How does a protein grip a surface that mixes opposite charges with very little grease? That is the problem at this site on a Dabb family protein from Verrucomicrobiae. Its strands offer lysines and a tryptophan, while its loops offer acidic side chains, prolines, valines and polar backbone.

Here is the target: MKFPLCLAASLSLVSCATISPPASHGTVDHVVLMWQKRPGNTADRQALLDACSELRVIPGIKFLDAGTALASERPVVDDSFDVGLTVRFDSEKSLHTYETHPFHVKKVNEVLKPLTKKIVVYDIVR

And here is our starting binder, a nanobody: QVQLVESGGGLVQAEGSLRLSCLVSGDASNIEFMGWYRQAPGKQREFVARIWSDGDTYYADSVRGRFTISKDNSKKTLYLQMGSLQPEDTAVYYCRLNNALSYWGQGTQVTVSS

Backbone model:
Amino acid sequence: MKFPLCLAASLSLVSCATISPPASHGTVDHVVLMWQKRPGNTADRQALLDACSELRVIPGIKFLDAGTALASERPVVDDSFDVGLTVRFDSEKSLHTYETHPFHVKKVNEVLKPLTKKIVVYDIVR
Amino acid sequence: QVQLVESGGGLVQAEGSLRLSCLVSGDASNIEFMGWYRQAPGKQREFVARIWSDGDTYYADSVRGRFTISKDNSKKTLYLQMGSLQPEDTAVYYCRLNNALSYWGQGTQVTVSS
């Protein structure tokens, strides 16, 4: 029988700086598309745009901008959303910190969810 | 492959009513929503009404209370009941269906005379 594996000495954690995974090229583009409950309501749309703009105060954002759909005749273009938000982060960890940030959670619950029928998120890793 | 054919447009006096129909043919699975849009001469196409697959309906502010969107799944037909029509409602009306792609009908003309 060769398994005396209960050694407390094997619990010594080597404290070394972990090298960032080489597969992480750093940036994440966080794209959010929102469909209003009341399409065409300009006050609701502006409230969504303002809420998106205010998220800039959250640390770790490299770029943030929001706008409206560009109309298109092309079937492959889904121009049916009302507000689009693009946010760039330097890592997946920065995105997670943003998503759990109390200010972000507050804006989502108090502005985004009450005014939208649907929200779709795409996270693109570079 | 989905095809949408609108009908029911025409000339109507102000304060009159029209009912538009949109017949859906082909493989229209996983529909997320259907809707109506309109385009007046020289203007951009604008949203009119939408019905989601769960039955929720939404309207542009300019038509809320005057127009009603509905669907009949057994007939594969989307409807737009238009009441209290005004000259500003004059446009080509388009049916739209969204699943993985956006599909559009060819449009039907509505003309409201004063």

All the structures and effects we discuss are computed, and none has been confirmed by experiment. Numbering runs sequentially along each chain, without an antibody scheme. Each mutant is made from the current lead, the best design so far.

## Mutant 1: positions 33 and 52

We begin with histidine in place of Phe33, in the binder's CDR1 loop, and phenylalanine in place of Trp52, in CDR2. Phe33 rests on target Ser80, while Trp52 lies against target Trp35, Lys117 and Lys118. The predicted effect is strongly negative. No reliable binding arrangement emerges. Perhaps the smaller ring at 52 covers the lysines' hydrocarbon stems poorly, but either mutation could be responsible.

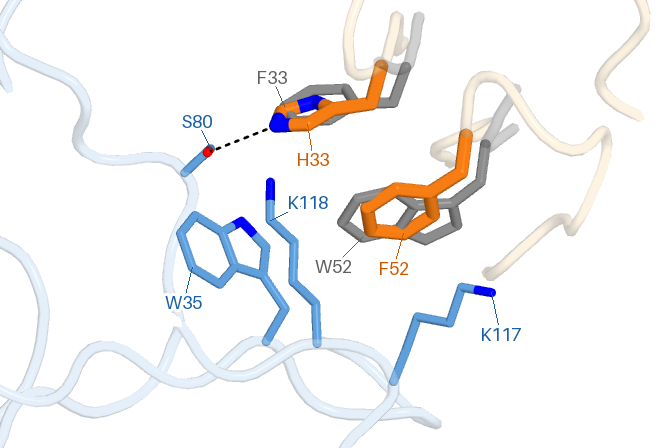
Phenylalanine in place of Trp52 and histidine in place of Phe33, with old side chains gray, new ones orange, and target Trp35, Ser80, Lys117 and Lys118 blue. These views use one predicted model apiece and draw its polar contacts as dashes; only those that persist from model to model count as bonds in the text.

## Mutant 2: positions 96 and 98

In CDR3, consider phenylalanine in place of Arg96 and glutamine in place of Asn98. Arg96 forms a salt bridge with target Asp79 and leans on Ser80; Asn98 only grazes target Asp78 and Ser80. Predicted affinity decreases sharply. The new contacts are uncertain, but phenylalanine cannot replace a charge pair, which may explain the loss.

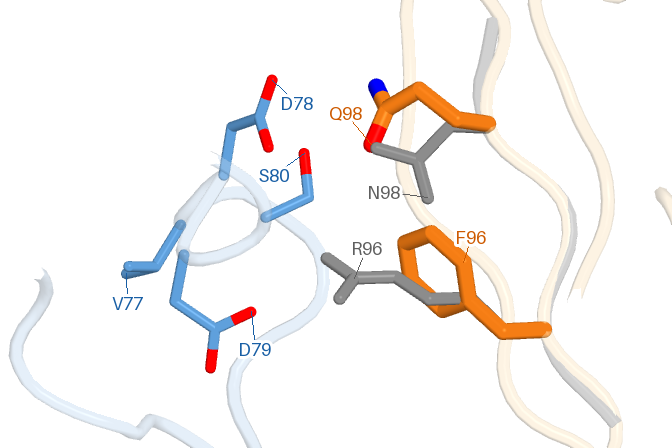
Phenylalanine in place of Arg96 and glutamine in place of Asn98, overlaid on the earlier pose near target Asp78, Asp79 and Ser80.

## Mutant 3: positions 32 and 52

Next comes leucine in place of Glu32, the CDR1 salt-bridge partner of target Lys118, with phenylalanine again in place of Trp52, which touches the same lysine. The pair is predicted to weaken binding greatly. No convincing complex forms, possibly because both ways of holding that lysine change at once.

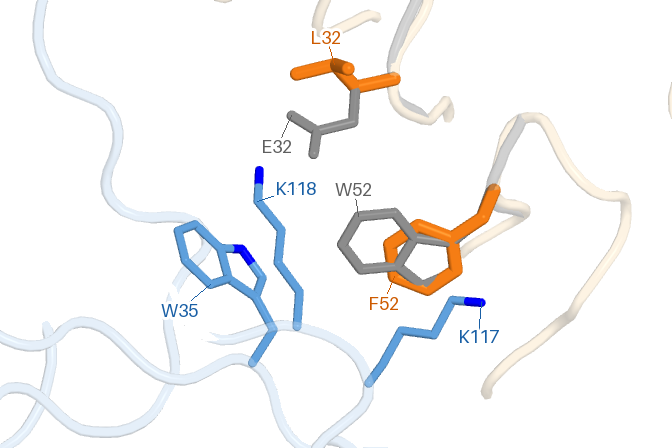
Phenylalanine in place of Trp52 and leucine in place of Glu32, overlaid on the earlier pose beside target Trp35, Lys117 and Lys118.

## Mutant 4: positions 50 and 98

Now take methionine in place of Arg50 and aspartate in place of the lightly engaged Asn98. Arg50, in CDR2, hydrogen-bonds to the backbone of target Ser80. This is computed to be highly unfavorable, and the binder finds no dependable position. Methionine's side chain cannot donate that bond, and the new aspartate may repel target Asp78.

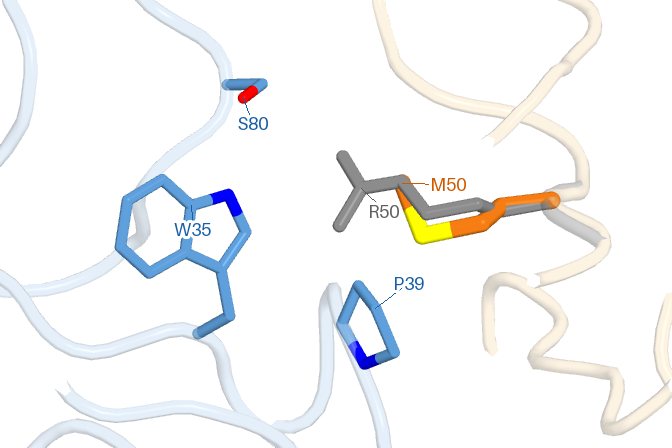
Methionine in place of Arg50, overlaid on the earlier pose with target Trp35, Pro39 and Ser80.

## Mutant 5: positions 32 and 98

Here we have lysine in place of Glu32, which pairs with target Lys118, and phenylalanine in place of Asn98, at the edge of the target's acidic loop. These mutations are expected to reduce affinity severely. Without a trustworthy structure, we can only suspect repulsion between the lysines, or crowding by the ring.

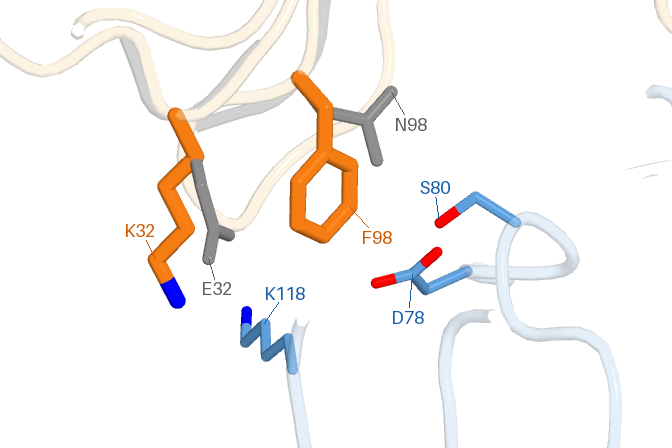
Lysine in place of Glu32 and phenylalanine in place of Asn98, overlaid on the earlier pose near target Asp78, Ser80 and Lys118.

## Mutant 6: positions 52 and 96

What about leucine in place of Trp52 and lysine in place of Arg96? The first meets the target's tryptophan and lysines, the second its Asp79. Predicted affinity falls steeply, and the interface is left unresolved. Hydrophobicity and charge both survive, so size or shape probably matters at one position at least.

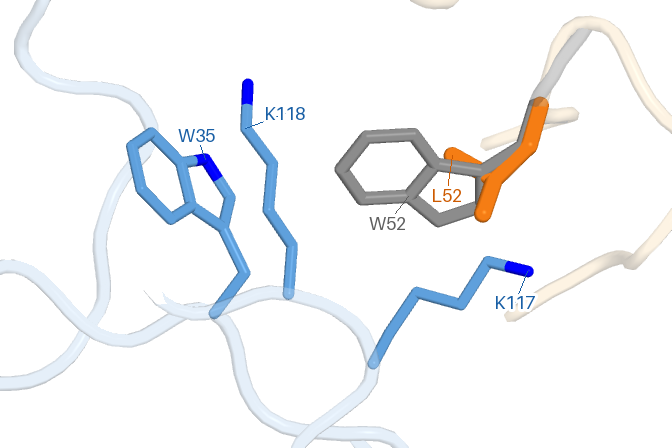
Leucine in place of Trp52, overlaid on the earlier pose against target Trp35, Lys117 and Lys118.

## Mutant 7: positions 58 and 102

This mutant carries leucine in place of Tyr58 and threonine in place of Ser102. Tyr58, in CDR2, contacts target Lys37, Pro39 and Lys117; Ser102, in CDR3, sits against target Pro75 and hydrogen-bonds to it, backbone to backbone. The predicted effect is large and negative. No clear placement results. Either branched side chain might fit poorly, but the contacts cannot tell us.

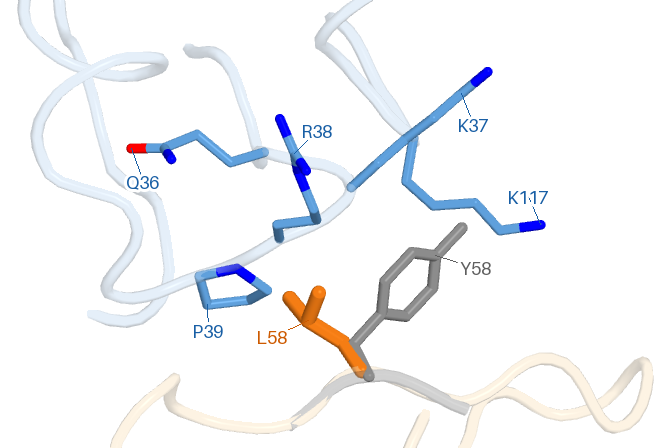
Leucine in place of Tyr58, overlaid on the earlier pose near target Lys37, Pro39 and Lys117.

## Mutant 8: positions 58 and 59

Still on the starting design, we have glutamine in place of Tyr58 and arginine in place of Tyr59. Tyr58 lies on target Lys37, Pro39 and Lys117, while its neighbor just brushes Pro39. Predicted affinity increases, and this becomes the current lead.

Gln58 keeps the Pro39 contact and hydrogen-bonds to the backbone of target Gln36; Arg59 makes no lasting contact. Elsewhere, binder Leu101 now touches target Pro75, and binder Glu32 comes near the like-charged target Asp78. The new hydrogen bond plausibly helps, though we cannot separate the two mutations.

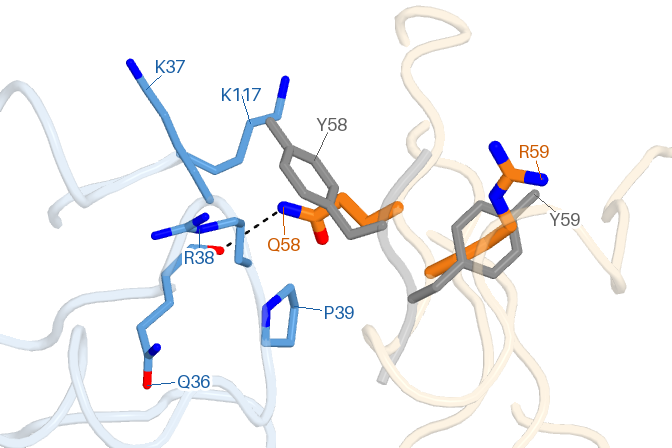
Glutamine in place of Tyr58 and arginine in place of Tyr59, with target Gln36, Lys37, Pro39 and Lys117.

## Mutant 9: positions 54 and 58

Staying in CDR2, consider arginine in place of Asp54, which pairs with target Lys117, and isoleucine in place of Gln58, which bonds to target Gln36. The combination is computed to be very unfavorable. It yields no credible complex, perhaps because a salt bridge turns into repulsion just as a hydrogen bond disappears.

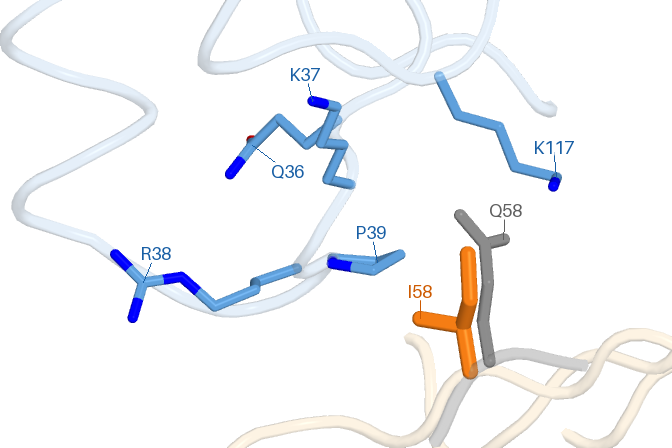
Isoleucine in place of Gln58, beside target Gln36, Lys37, Pro39 and Lys117.

## Mutant 10: positions 52 and 101

Next is methionine in place of Trp52, with tyrosine in place of Leu101. Trp52 covers the target's tryptophan and lysines, and Leu101, in CDR3, nestles against target Pro75 and Val76. This is predicted to weaken binding markedly. The geometry is uncertain, but a flexible chain may substitute poorly for a flat ring, and tyrosine may be too bulky.

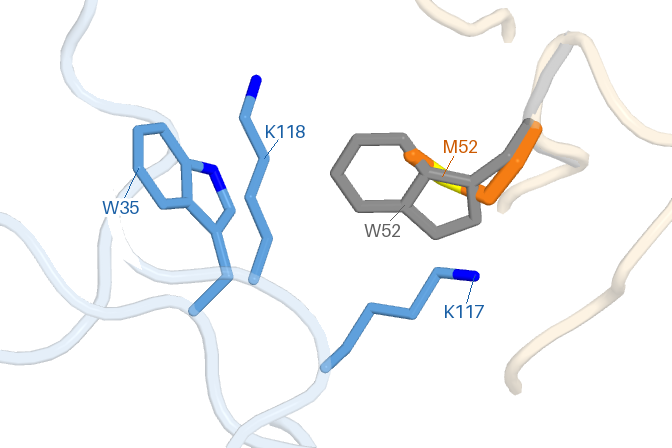
Methionine in place of Trp52, overlaid on the earlier pose with target Trp35, Lys117 and Lys118.

## Mutant 11: positions 98 and 102

Now we have glutamine in place of Asn98, which skims target Asp78 and Ser80, and alanine in place of Ser102, the backbone partner of target Pro75. The predicted effect is positive, so both mutations join the current lead.

Gln98 only grazes Asp78, and Ala102 keeps the backbone bond, so these contacts leave the gain unexplained. Because Gln98 is tolerated here, losing Arg96 looks the likelier problem in mutant 2.

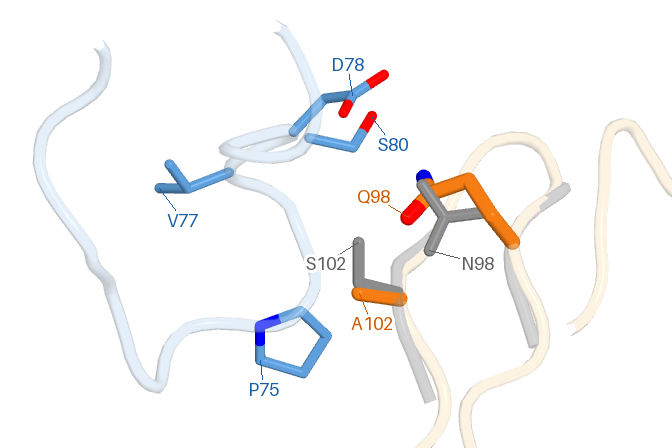
Alanine in place of Ser102 and glutamine in place of Asn98, with target Pro75, Val77, Asp78 and Ser80.

## Mutant 12: positions 52 and 98

Take threonine in place of Trp52, on the target's tryptophan and lysine patch, and histidine in place of Gln98, near target Asp78. Predicted affinity decreases drastically, with no settled docking arrangement. Every replacement of Trp52 so far shares this fate, suggesting that its broad ring matters, although each comes with a second mutation.

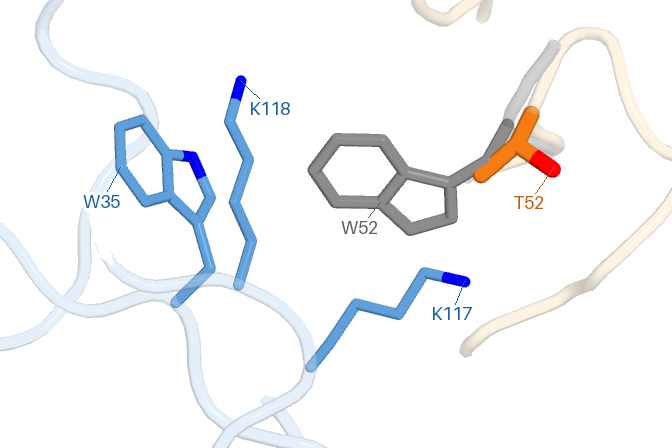
Threonine in place of Trp52, overlaid on the earlier pose beside target Trp35, Lys117 and Lys118.

## Mutant 13: positions 32 and 96

Here are isoleucine in place of Glu32 and tryptophan in place of Arg96, residues that pair with target Lys118 and Asp79 respectively. The mutant is expected to reduce affinity greatly, and its contacts cannot be assigned. Any relief of repulsion between binder Glu32 and target Asp78 is presumably outweighed by the lost salt bridges.

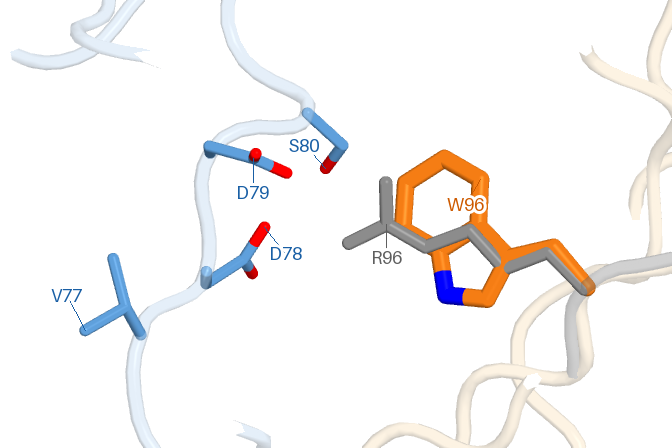
Tryptophan in place of Arg96, overlaid on the earlier pose near target Asp78, Asp79 and Ser80.

## Mutant 14: positions 58 and 102

Consider glutamate in place of Gln58 and glycine in place of Ala102. In the current lead, Gln58 bonds to the backbone of target Gln36 and Lys37, and Ala102 to that of Pro75. The change is computed to be strongly unfavorable.

Glu58 still touches target Pro39 but loses the hydrogen bonds, while Gly102 keeps its own. Glutamate lacks the amide's hydrogen-bond donor, a likely cause, though glycine's flexibility could contribute.

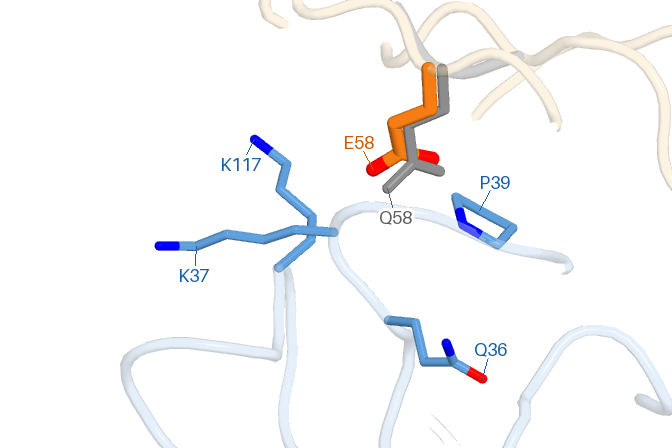
Glutamate in place of Gln58, with target Gln36, Lys37, Pro39 and Lys117.

## Mutant 15: positions 50 and 96

We turn to tyrosine in place of Arg50 and serine in place of Arg96. Arg50 now only brushes target Trp35, Pro39, Ser80 and Asp82, whereas Arg96 still pairs with target Asp79. Predicted affinity drops a long way. No firm placement emerges; the missing charge pair is a reasonable suspect, although tyrosine might also crowd the interface.

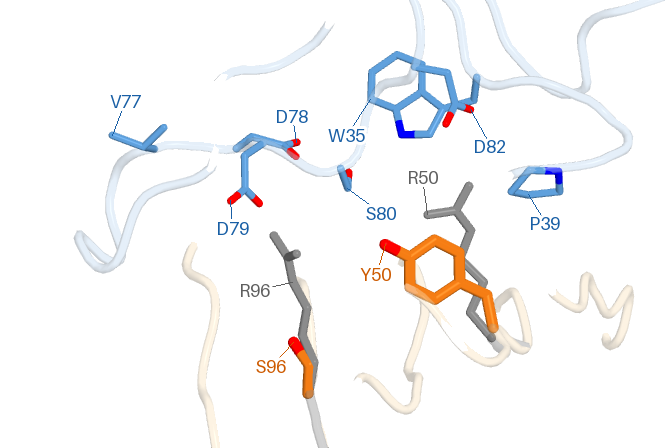
Tyrosine in place of Arg50 and serine in place of Arg96, overlaid on the earlier pose with target Trp35, Pro39, Asp79, Ser80 and Asp82.

## Mutant 16: positions 33 and 96

This mutant has tyrosine in place of Phe33, which rests on target Ser80, and glutamate in place of Arg96, the partner of target Asp79. The predicted effect is heavily negative, leaving no well-defined complex. An acid facing an acidic loop probably repels it, and the added hydroxyl's role remains unknown.

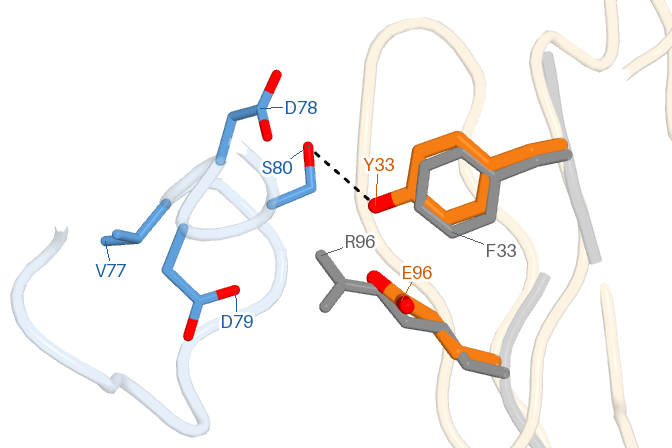
Glutamate in place of Arg96 and tyrosine in place of Phe33, near target Asp78, Asp79 and Ser80.

## What the predictions favor

The best design is mutant 11, carrying Gln58, Arg59, Gln98 and Ala102. It is predicted to bind far better than the start, with moderate confidence in its modelled interface.

Here is its sequence: QVQLVESGGGLVQAEGSLRLSCLVSGDASNIEFMGWYRQAPGKQREFVARIWSDGDTQRADSVRGRFTISKDNSKKTLYLQMGSLQPEDTAVYYCRLQNALAYWGQGTQVTVSS

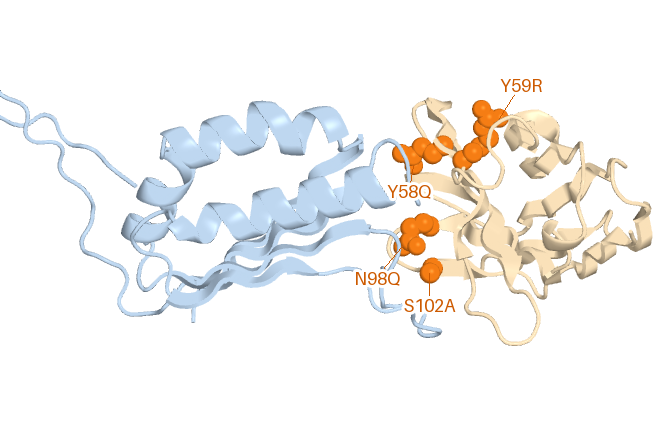
The whole final complex, with the target pale blue, the binder pale orange, and side chains that differ from the start as orange spheres.

So what does this target want? The predictions favor charges matched locally: binder Glu32 against target Lys118, binder Asp54 and Asp56 against target Lys117, and binder Arg96 and Arg45 against target Asp79 and Glu73 respectively. They favor a broad tryptophan at binder position 52, supported by Phe33 on target Ser80, Phe47 on target Pro39, and Leu101 on target Pro75 and Val76. For the target's exposed backbone, they favor a neutral amide at binder position 58 and a small residue, alanine in the best design, at 102.

They argue against shrinking Trp52, replacing Arg96, removing or reversing the paired charges, or putting an acid or a branched hydrocarbon at 58. Because the mutations all come in pairs, each of these single-position lessons remains an inference.